The target is a carrier domain-containing protein from Streptosporangiales, possibly a single domain of it: MAQPGSFTLDDLKEVMRACAGVTDSVDLDSDIADITFTDLGYDSLAVLEMAAKLQNHLGVVIPDDVAEQLPTPRALAEYVNVRLAA

The starting binder is a nanobody (VHH) of 118 residues: EVQLVESGGGLVQPGGSLTLSCAASGFTLGPYVMAWYRQAPGKKRELVAGVFTSGITFYMDSVKGRFTISRDNAKNSVYLQMNSLRAEDTAVYYCAALQLGTRYRVYWGQGTLVTVSS

Structure prediction before any mutation:
Amino acid sequence: MAQPGSFTLDDLKEVMRACAGVTDSVDLDSDIADITFTDLGYDSLAVLEMAAKLQNHLGVVIPDDVAEQLPTPRALAEYVNVRLAA
Amino acid sequence: EVQLVESGGGLVQPGGSLTLSCAASGFTLGPYVMAWYRQAPGKKRELVAGVFTSGITFYMDSVKGRFTISRDNAKNSVYLQMNSLRAEDTAVYYCAALQLGTRYRVYWGQGTLVTVSS
Repeated sequence: MAQPGSFTLDDLKEVMRACAGVTDSVDLDSDIADITFTDLGYDSLAVLEMAAKLQNHLGVVIPDDVAEQLPTPRALAEYVNVRLAA
Repeated sequence: EVQLVESGGGLVQPGGSLTLSCAASGFTLGPYVMAWYRQAPGKKRELVAGVFTSGITFYMDSVKGRFTISRDNAKNSVYLQMNSLRAEDTAVYYCAALQLGTRYRVYWGQGTLVTVSS
């Protein structure tokens, strides 16, 4: 059972490594929390895949229109934790 | 010493408006995601709206277009403007502050009751 705040940026980085994106051109082990998904090499379909994996793993709801408005890894992780707090 | 205090709840007719306020004391709101939740009698608490640390806002479909969240870090406060209120908006509204990190931090307010009834 996931607790609010239990989903970390490191957890998100594991999901990002698993998604279709440009992983060889970006060092995901660096401080990427505030770099946009676009600048990290993830297009809108990759972000939606990322959100789908999170929904399946955590049992949270991330509507497509919300996922498309989350520009950075930090914003996505923040939203996941907001949903877990409900 | 550390608390969130909601205010602005009350009785309002359908179609009316209310502004909820959430004032933080004992900590600075800036590094926190701020969100409003609500809980109607006999129902689970549900997310209503939030504002990220960046200032970007998000809303659940049930309130989109009717509610507006805003934060004022200088006043250490968050607001929820509620317009076009409906009976199904009747609930206790809770303000919460959430911070990512190695240690989970969530602060909850005590809640403020909003009743929408003719």

Numbering is sequential along each chain, not by an antibody scheme. The site centres on the target helix carrying acidic E78, aromatic Y79, polar N81 and hydrophobic V82 and A85. All three of the binder's CDR loops meet this helix, as do several framework residues. Structures and outcomes alike are computed predictions, with nothing measured in the laboratory. Each round mutates the current lead, the best binder design so far.

## Round 1: Positions 33 and 100

The mutations are V to W at position 33 in CDR1 and L to Y at position 100 in CDR3. The valine touches target E78 and V82, and the leucine target A77, E78 and N81. The variant is a poorer predicted binder and is dropped. It cannot be placed reliably on the target; one or both aromatic rings may crowd the helix.

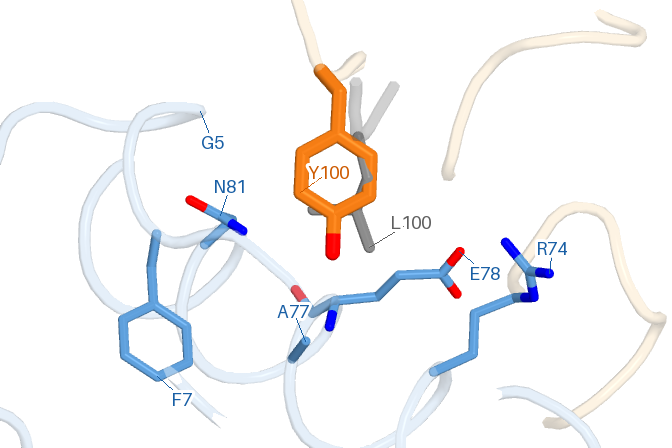
L to Y at position 100 near target A77, E78 and N81, with the old side chain gray, the new one orange and target residues blue. In every panel, a dashed line is a polar contact in that particular model; the text goes by what most predictions agree on, which may be fewer bonds.

## Round 2: Positions 35 and 53

A to Y at position 35 replaces a CDR1 alanine grazing target V82, while T to N at position 53 replaces a CDR2 threonine hydrogen-bonded to target E78. Predicted affinity is far lower. No dependable complex emerges, though tyrosine plausibly lacks room where even a methyl group reaches the target.

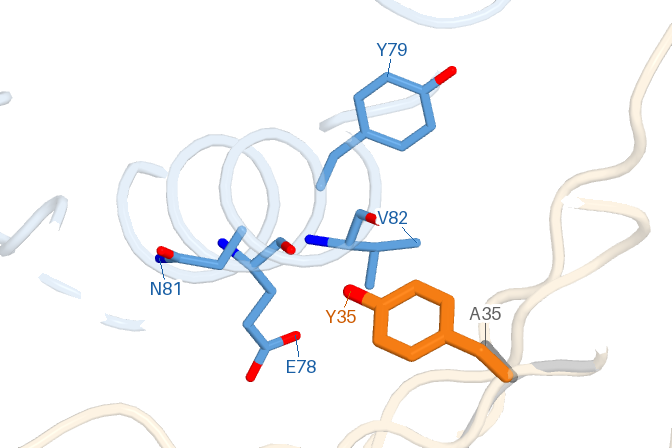
A to Y at position 35, overlaid on the lead's pose, near target Y79 and V82.

## Round 3: Positions 53 and 56

T to V at position 53 removes the hydroxyl beside target E78, and I to R at position 56 charges a CDR2 site resting on target P71. The variant underperforms in silico, so the starting design remains the lead. Its binding geometry is uncertain, and either change could be responsible.

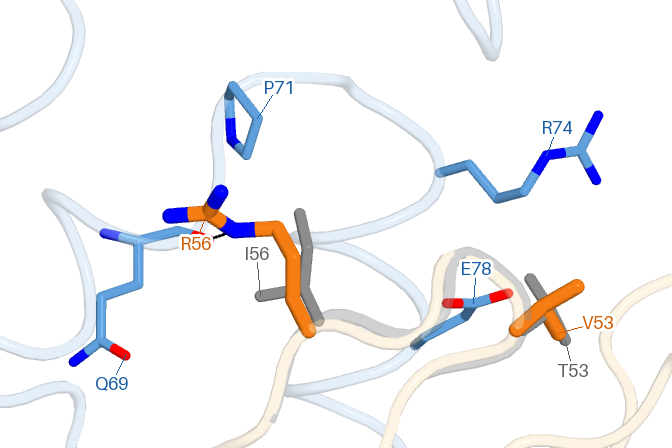
T to V at position 53 and I to R at position 56, with target P71 and E78.

## Round 4: Positions 53 and 100

T to S at position 53 trims the hydrogen-bond partner of target E78, and L to S at position 100 shortens the residue against target A77, E78 and N81. The pair ranks better and becomes the current lead. Binder S53 has no persistent contact, S100 still touches target A77 and E78, and binder M60 leaves target Y79. These losses do not explain the gain, although smaller polar groups may suit this partly charged surface.

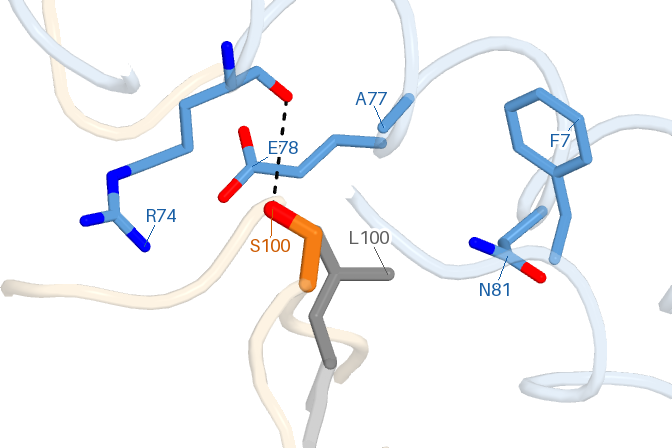
L to S at position 100, beside target A77, E78 and N81.

## Round 5: Positions 58 and 104

F to Y at position 58 adds a hydroxyl to a CDR2 ring lying against target Y79 and V82. Y to A at position 104 removes a CDR3 ring touching target G5, F7 and N81. The result is a far poorer predicted binder, with no trustworthy placement. Burying a hydroxyl and losing aromatic packing are both possible costs.

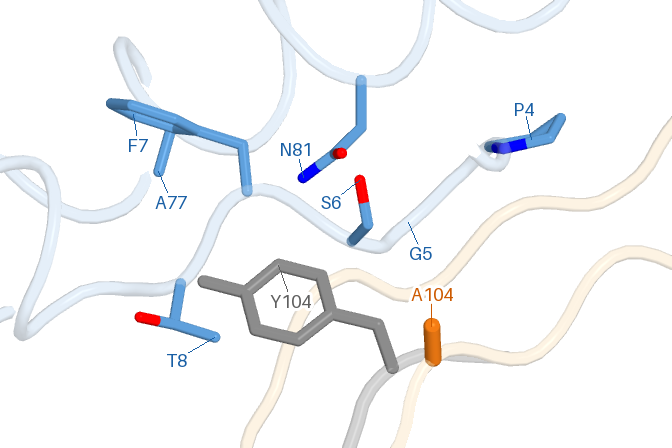
Y to A at position 104, near target G5, F7 and N81.

## Round 6: Position 106

V to L at position 106 lengthens a CDR3 residue touching target P4. Predicted affinity is essentially unchanged, and valine stays. The leucine meets target A85 instead, while contacts around target E78 and V82 shuffle, apparently an even exchange.

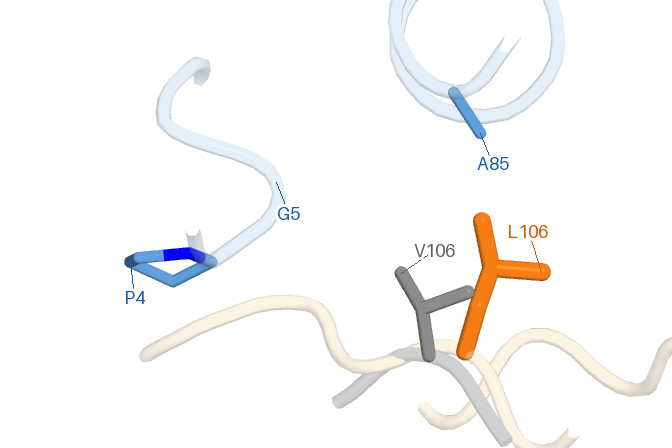
V to L at position 106, with target P4, G5 and A85.

## Round 7: Position 52

F to L at position 52 replaces a CDR2 ring contacting target L70, A75, E78 and Y79. The variant outperforms the current lead in silico and replaces it. Leucine touches only target A75 and E78, but binder S53 now hydrogen-bonds to that glutamate through both backbone and side chain, and binder Y104 reaches target S6. The smaller hydrophobe probably lets CDR2 settle against the glutamate.

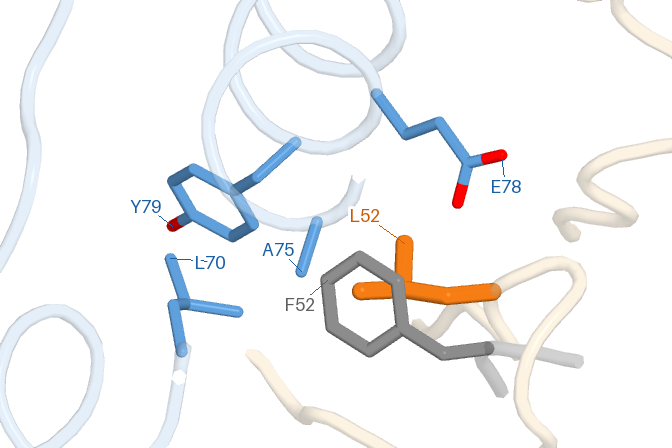
F to L at position 52, among target L70, A75, E78 and Y79.

## Round 8: Positions 29 and 33

CDR1 receives L to I at position 29, which has no lasting target contact, and V to A at position 33, which touches target E78 and V82. Predicted affinity is higher, and both mutations are carried forward. The isoleucine remains unengaged, and the alanine touches only target E78. Binder S100 gains a hydrogen bond to target N81, while binder K64 loses its salt bridge to target D65. Less bulk at position 33 may improve the fit, but neither mutation is tested alone.

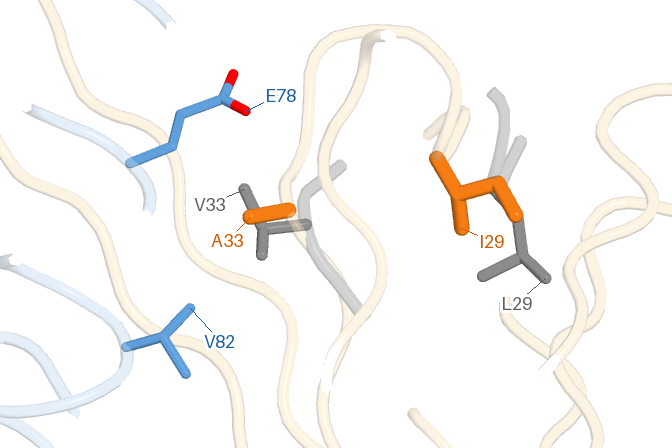
L to I at position 29 and V to A at position 33, with target E78 and V82.

## Round 9: Positions 102 and 103

In CDR3, T to S at position 102 alters a residue brushing target T8, and R to T at position 103 alters one with no stable partner. The variant ranks about level and is not kept. Contacts are unchanged, suggesting that neither side chain contributes much.

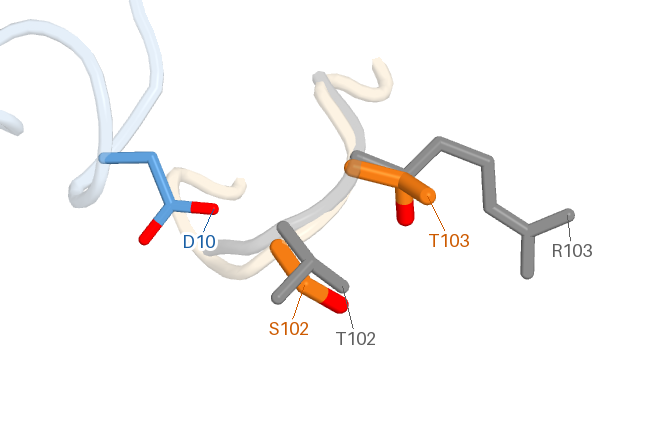
T to S at position 102 and R to T at position 103, with target D10.

## Round 10: Positions 53 and 56

S to R at position 53 replaces the serine bonded to target E78, and I to V at position 56 shortens the residue on target P71. This design ranks worse. Arginine keeps the backbone hydrogen bond but loses the side-chain one and approaches target R74, while valine shifts to target Q69. Repulsion between the arginines may contribute, as may the lost proline contact.

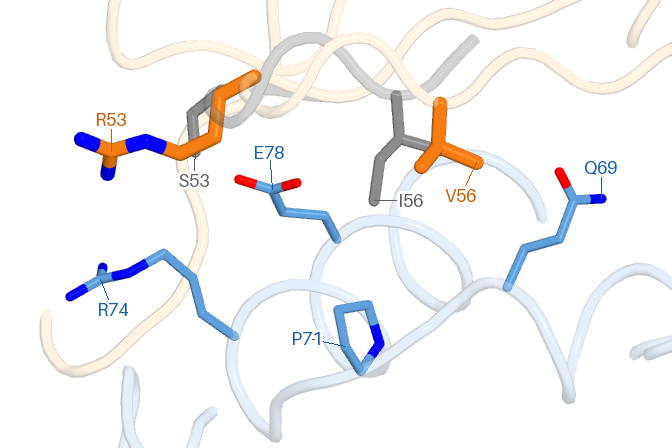
S to R at position 53 and I to V at position 56, with target Q69, P71, R74 and E78.

## Round 11: Positions 52 and 101

L to Q at position 52 makes the contact with target A75 and E78 polar. G to V at position 101 replaces a CDR3 glycine whose backbone hydrogen-bonds to that of target L9. Predicted affinity is much lower. Glutamine adds a hydrogen bond to the target A75 backbone, while valine touches target L9 and R74 without the backbone pairing. That pairing may need glycine's flexibility, and burying glutamine may also be costly.

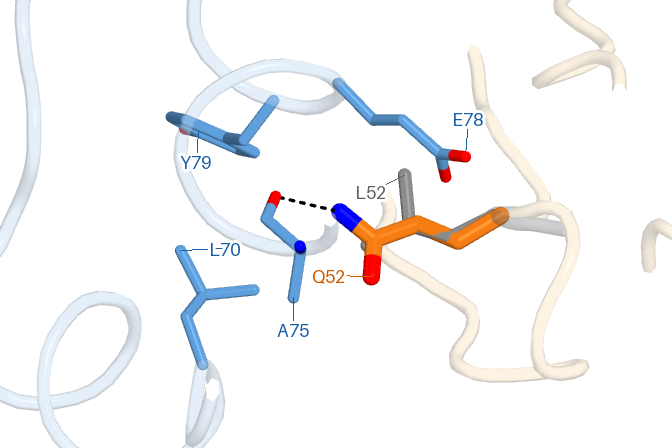
L to Q at position 52, near target A75 and E78.

## Round 12: Positions 52 and 104

L to K at position 52 puts a charge where leucine meets target A75 and E78, and Y to W at position 104 enlarges the ring against target S6 and N81. The variant underperforms heavily in silico and finds no convincing orientation. Partial burial of lysine or crowding by tryptophan could be the cause.

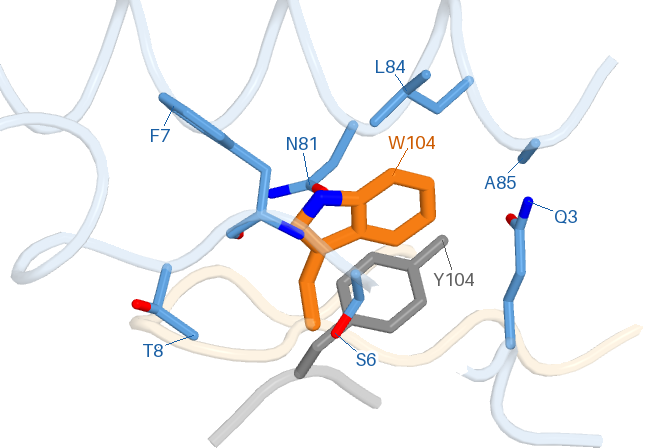
Y to W at position 104, overlaid on the lead's pose, near target S6, F7 and N81.

## Round 13: Positions 98 and 100

L to Y at position 98 changes a CDR3 contact with target N81 and V82. S to D at position 100 replaces the serine touching target A77 and hydrogen-bonding to N81. The pair gives a poorer predicted binder. Tyrosine lies against target V82 and A85, and aspartate forms a salt bridge with target R74 but sits near E78. Acid–acid repulsion and the lost contacts with target N81 may outweigh the bridge.

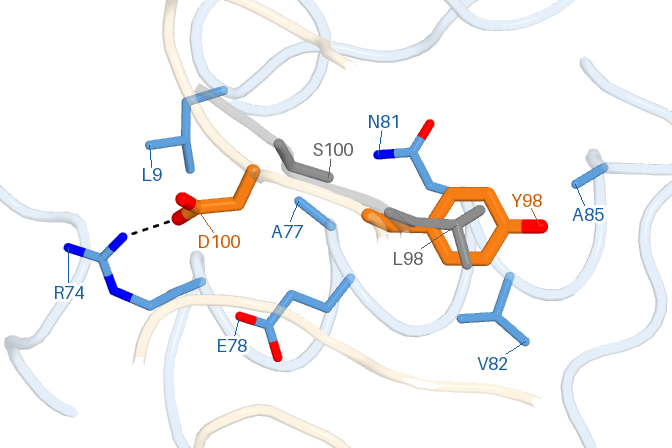
L to Y at position 98 and S to D at position 100, with target R74, E78, N81 and V82.

## Round 14: Positions 53 and 98

S to V at position 53 removes the hydroxyl bonded to target E78, and L to Y at position 98 again replaces the leucine on target N81 and V82. The design ranks far worse. Valine rests against target E78, keeping only the backbone hydrogen bond, and tyrosine again shifts toward target A85. Binder S100 also loses its bond to target N81. Weakened polar anchoring is a likely cause, though the mutations' shares cannot be separated.

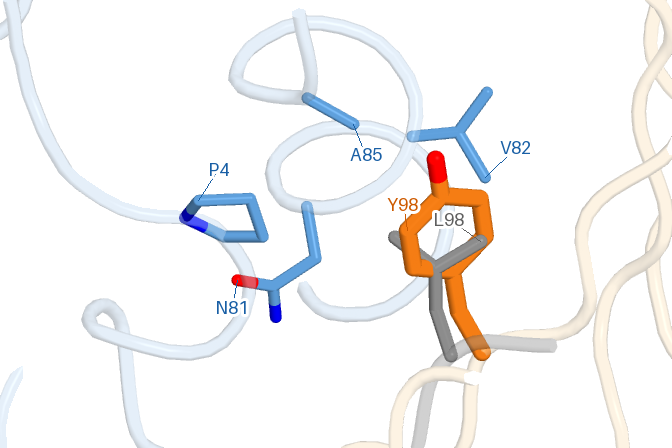
L to Y at position 98, beside target N81, V82 and A85.

## Round 15: Position 106

V to A at position 106 shrinks a residue that no longer holds a target contact in the current lead. Predicted affinity is about the same, and valine is retained. Alanine is equally unengaged, consistent with a tolerant, peripheral position.

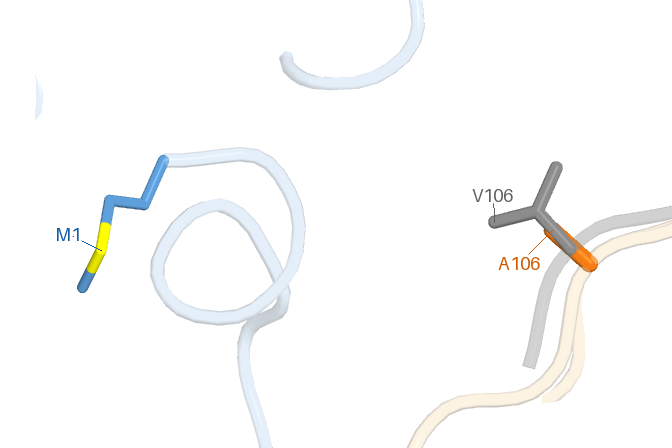
V to A at position 106, with target M1.

## Round 16: Positions 52 and 58

L to Q at position 52 and F to Y at position 58 add polarity where leucine meets target A75 and E78 and phenylalanine meets target Y79 and V82. The variant is a much poorer predicted binder. Glutamine bonds to the target A75 backbone but leaves E78, while tyrosine preserves the ring's contacts. Both mutations appeared in earlier unfavourable pairs, suggesting that these sites prefer nonpolar groups, although neither is isolated.

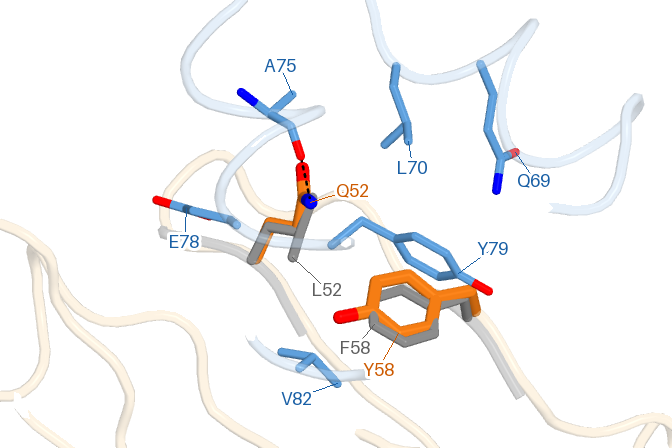
L to Q at position 52 and F to Y at position 58, with target A75, Y79 and V82.

## Round 17: Position 102

T to S at position 102, where threonine skims target T8, now appears alone. It performs comparably in silico, and the lead is unchanged. Serine keeps the glancing contact. Binder Y37 gains packing against target V82, and binder S100 a hydrogen bond to the target A77 backbone, without evident benefit.

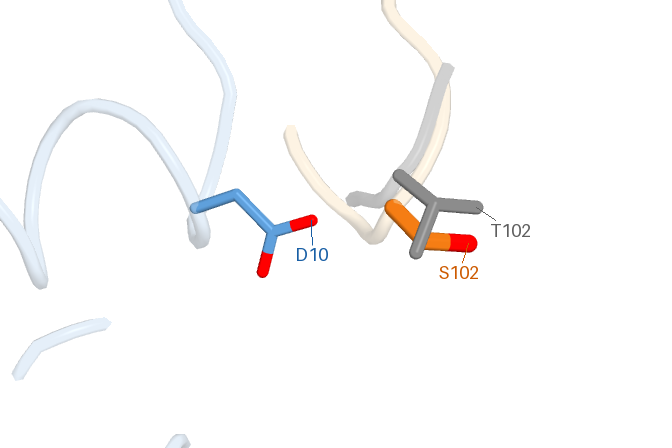
T to S at position 102, with target D10.

## Round 18: Position 52

L to Y at position 52 puts a ring in place of the leucine on target A75 and E78. Predicted affinity is far lower, so leucine stays. Tyrosine touches target L70, E78 and Y79, much as phenylalanine did, and binder M60 loses contact with target R83. Aromatic bulk seems to fit poorly here, and the hydroxyl may add a burial penalty.

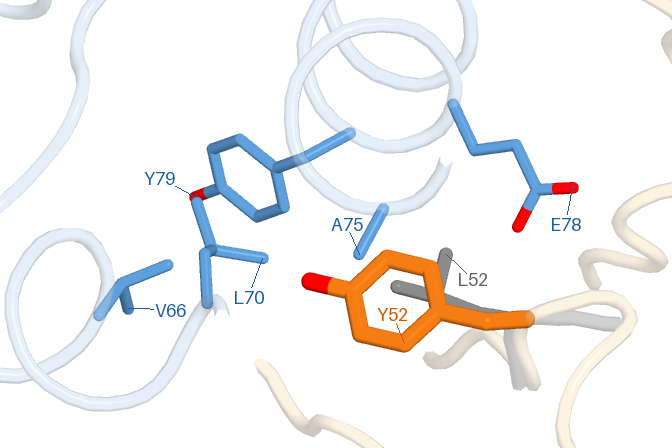
L to Y at position 52, among target L70, A75, E78 and Y79.

## The resulting design and the target's preferences

The best design is the lead from round 8: EVQLVESGGGLVQPGGSLTLSCAASGFTIGPYAMAWYRQAPGKKRELVAGVLSSGITFYMDSVKGRFTISRDNAKNSVYLQMNSLRAEDTAVYYCAALQSGTRYRVYWGQGTLVTVSS

It carries I29, A33, L52, S53 and S100, and is a far better predicted binder than the start, with a confidently modelled interface.

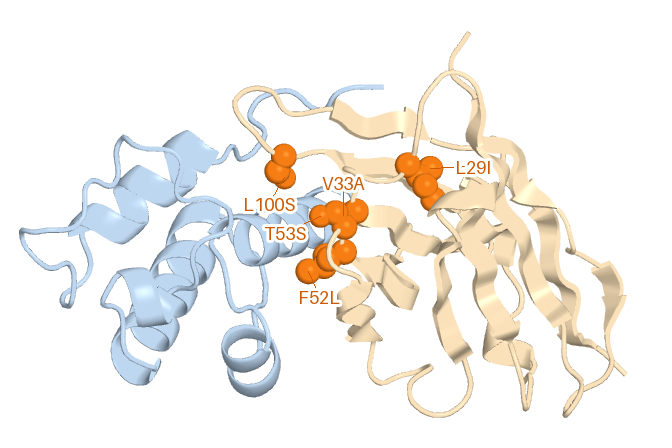
The whole final complex, with the target pale blue, the binder pale orange and side chains that differ from the start as orange spheres.

The predictions favor compact side chains around target E78 and N81. The clearest case is binder position 52, where leucine outranks both phenylalanine and tyrosine in single mutations. Paired mutations support alanine at binder position 33 and serines at 53 and 100, which hydrogen-bond to target E78 and N81 respectively.

Around target V82 and A85, the favored design keeps a largely hydrophobic surface of binder A35, Y37, L47, F58, L98 and W108. At the edges, binder I56 covers target P71, binder G101 pairs with the backbone of target L9, and binder Y104 lies against target S6 and N81. Binder positions 102, 103 and 106 tolerate the changes tried.

Mostly on paired evidence, the predictions argue against aromatic bulk at binder positions 33, 35, 52, 98 and 100, added polarity at 52 or 58, and replacing G101 or Y104. They also disfavor the charges tried at 53 and 100, probably because target R74 and E78 lie close together, so a charge that attracts one risks repelling the other.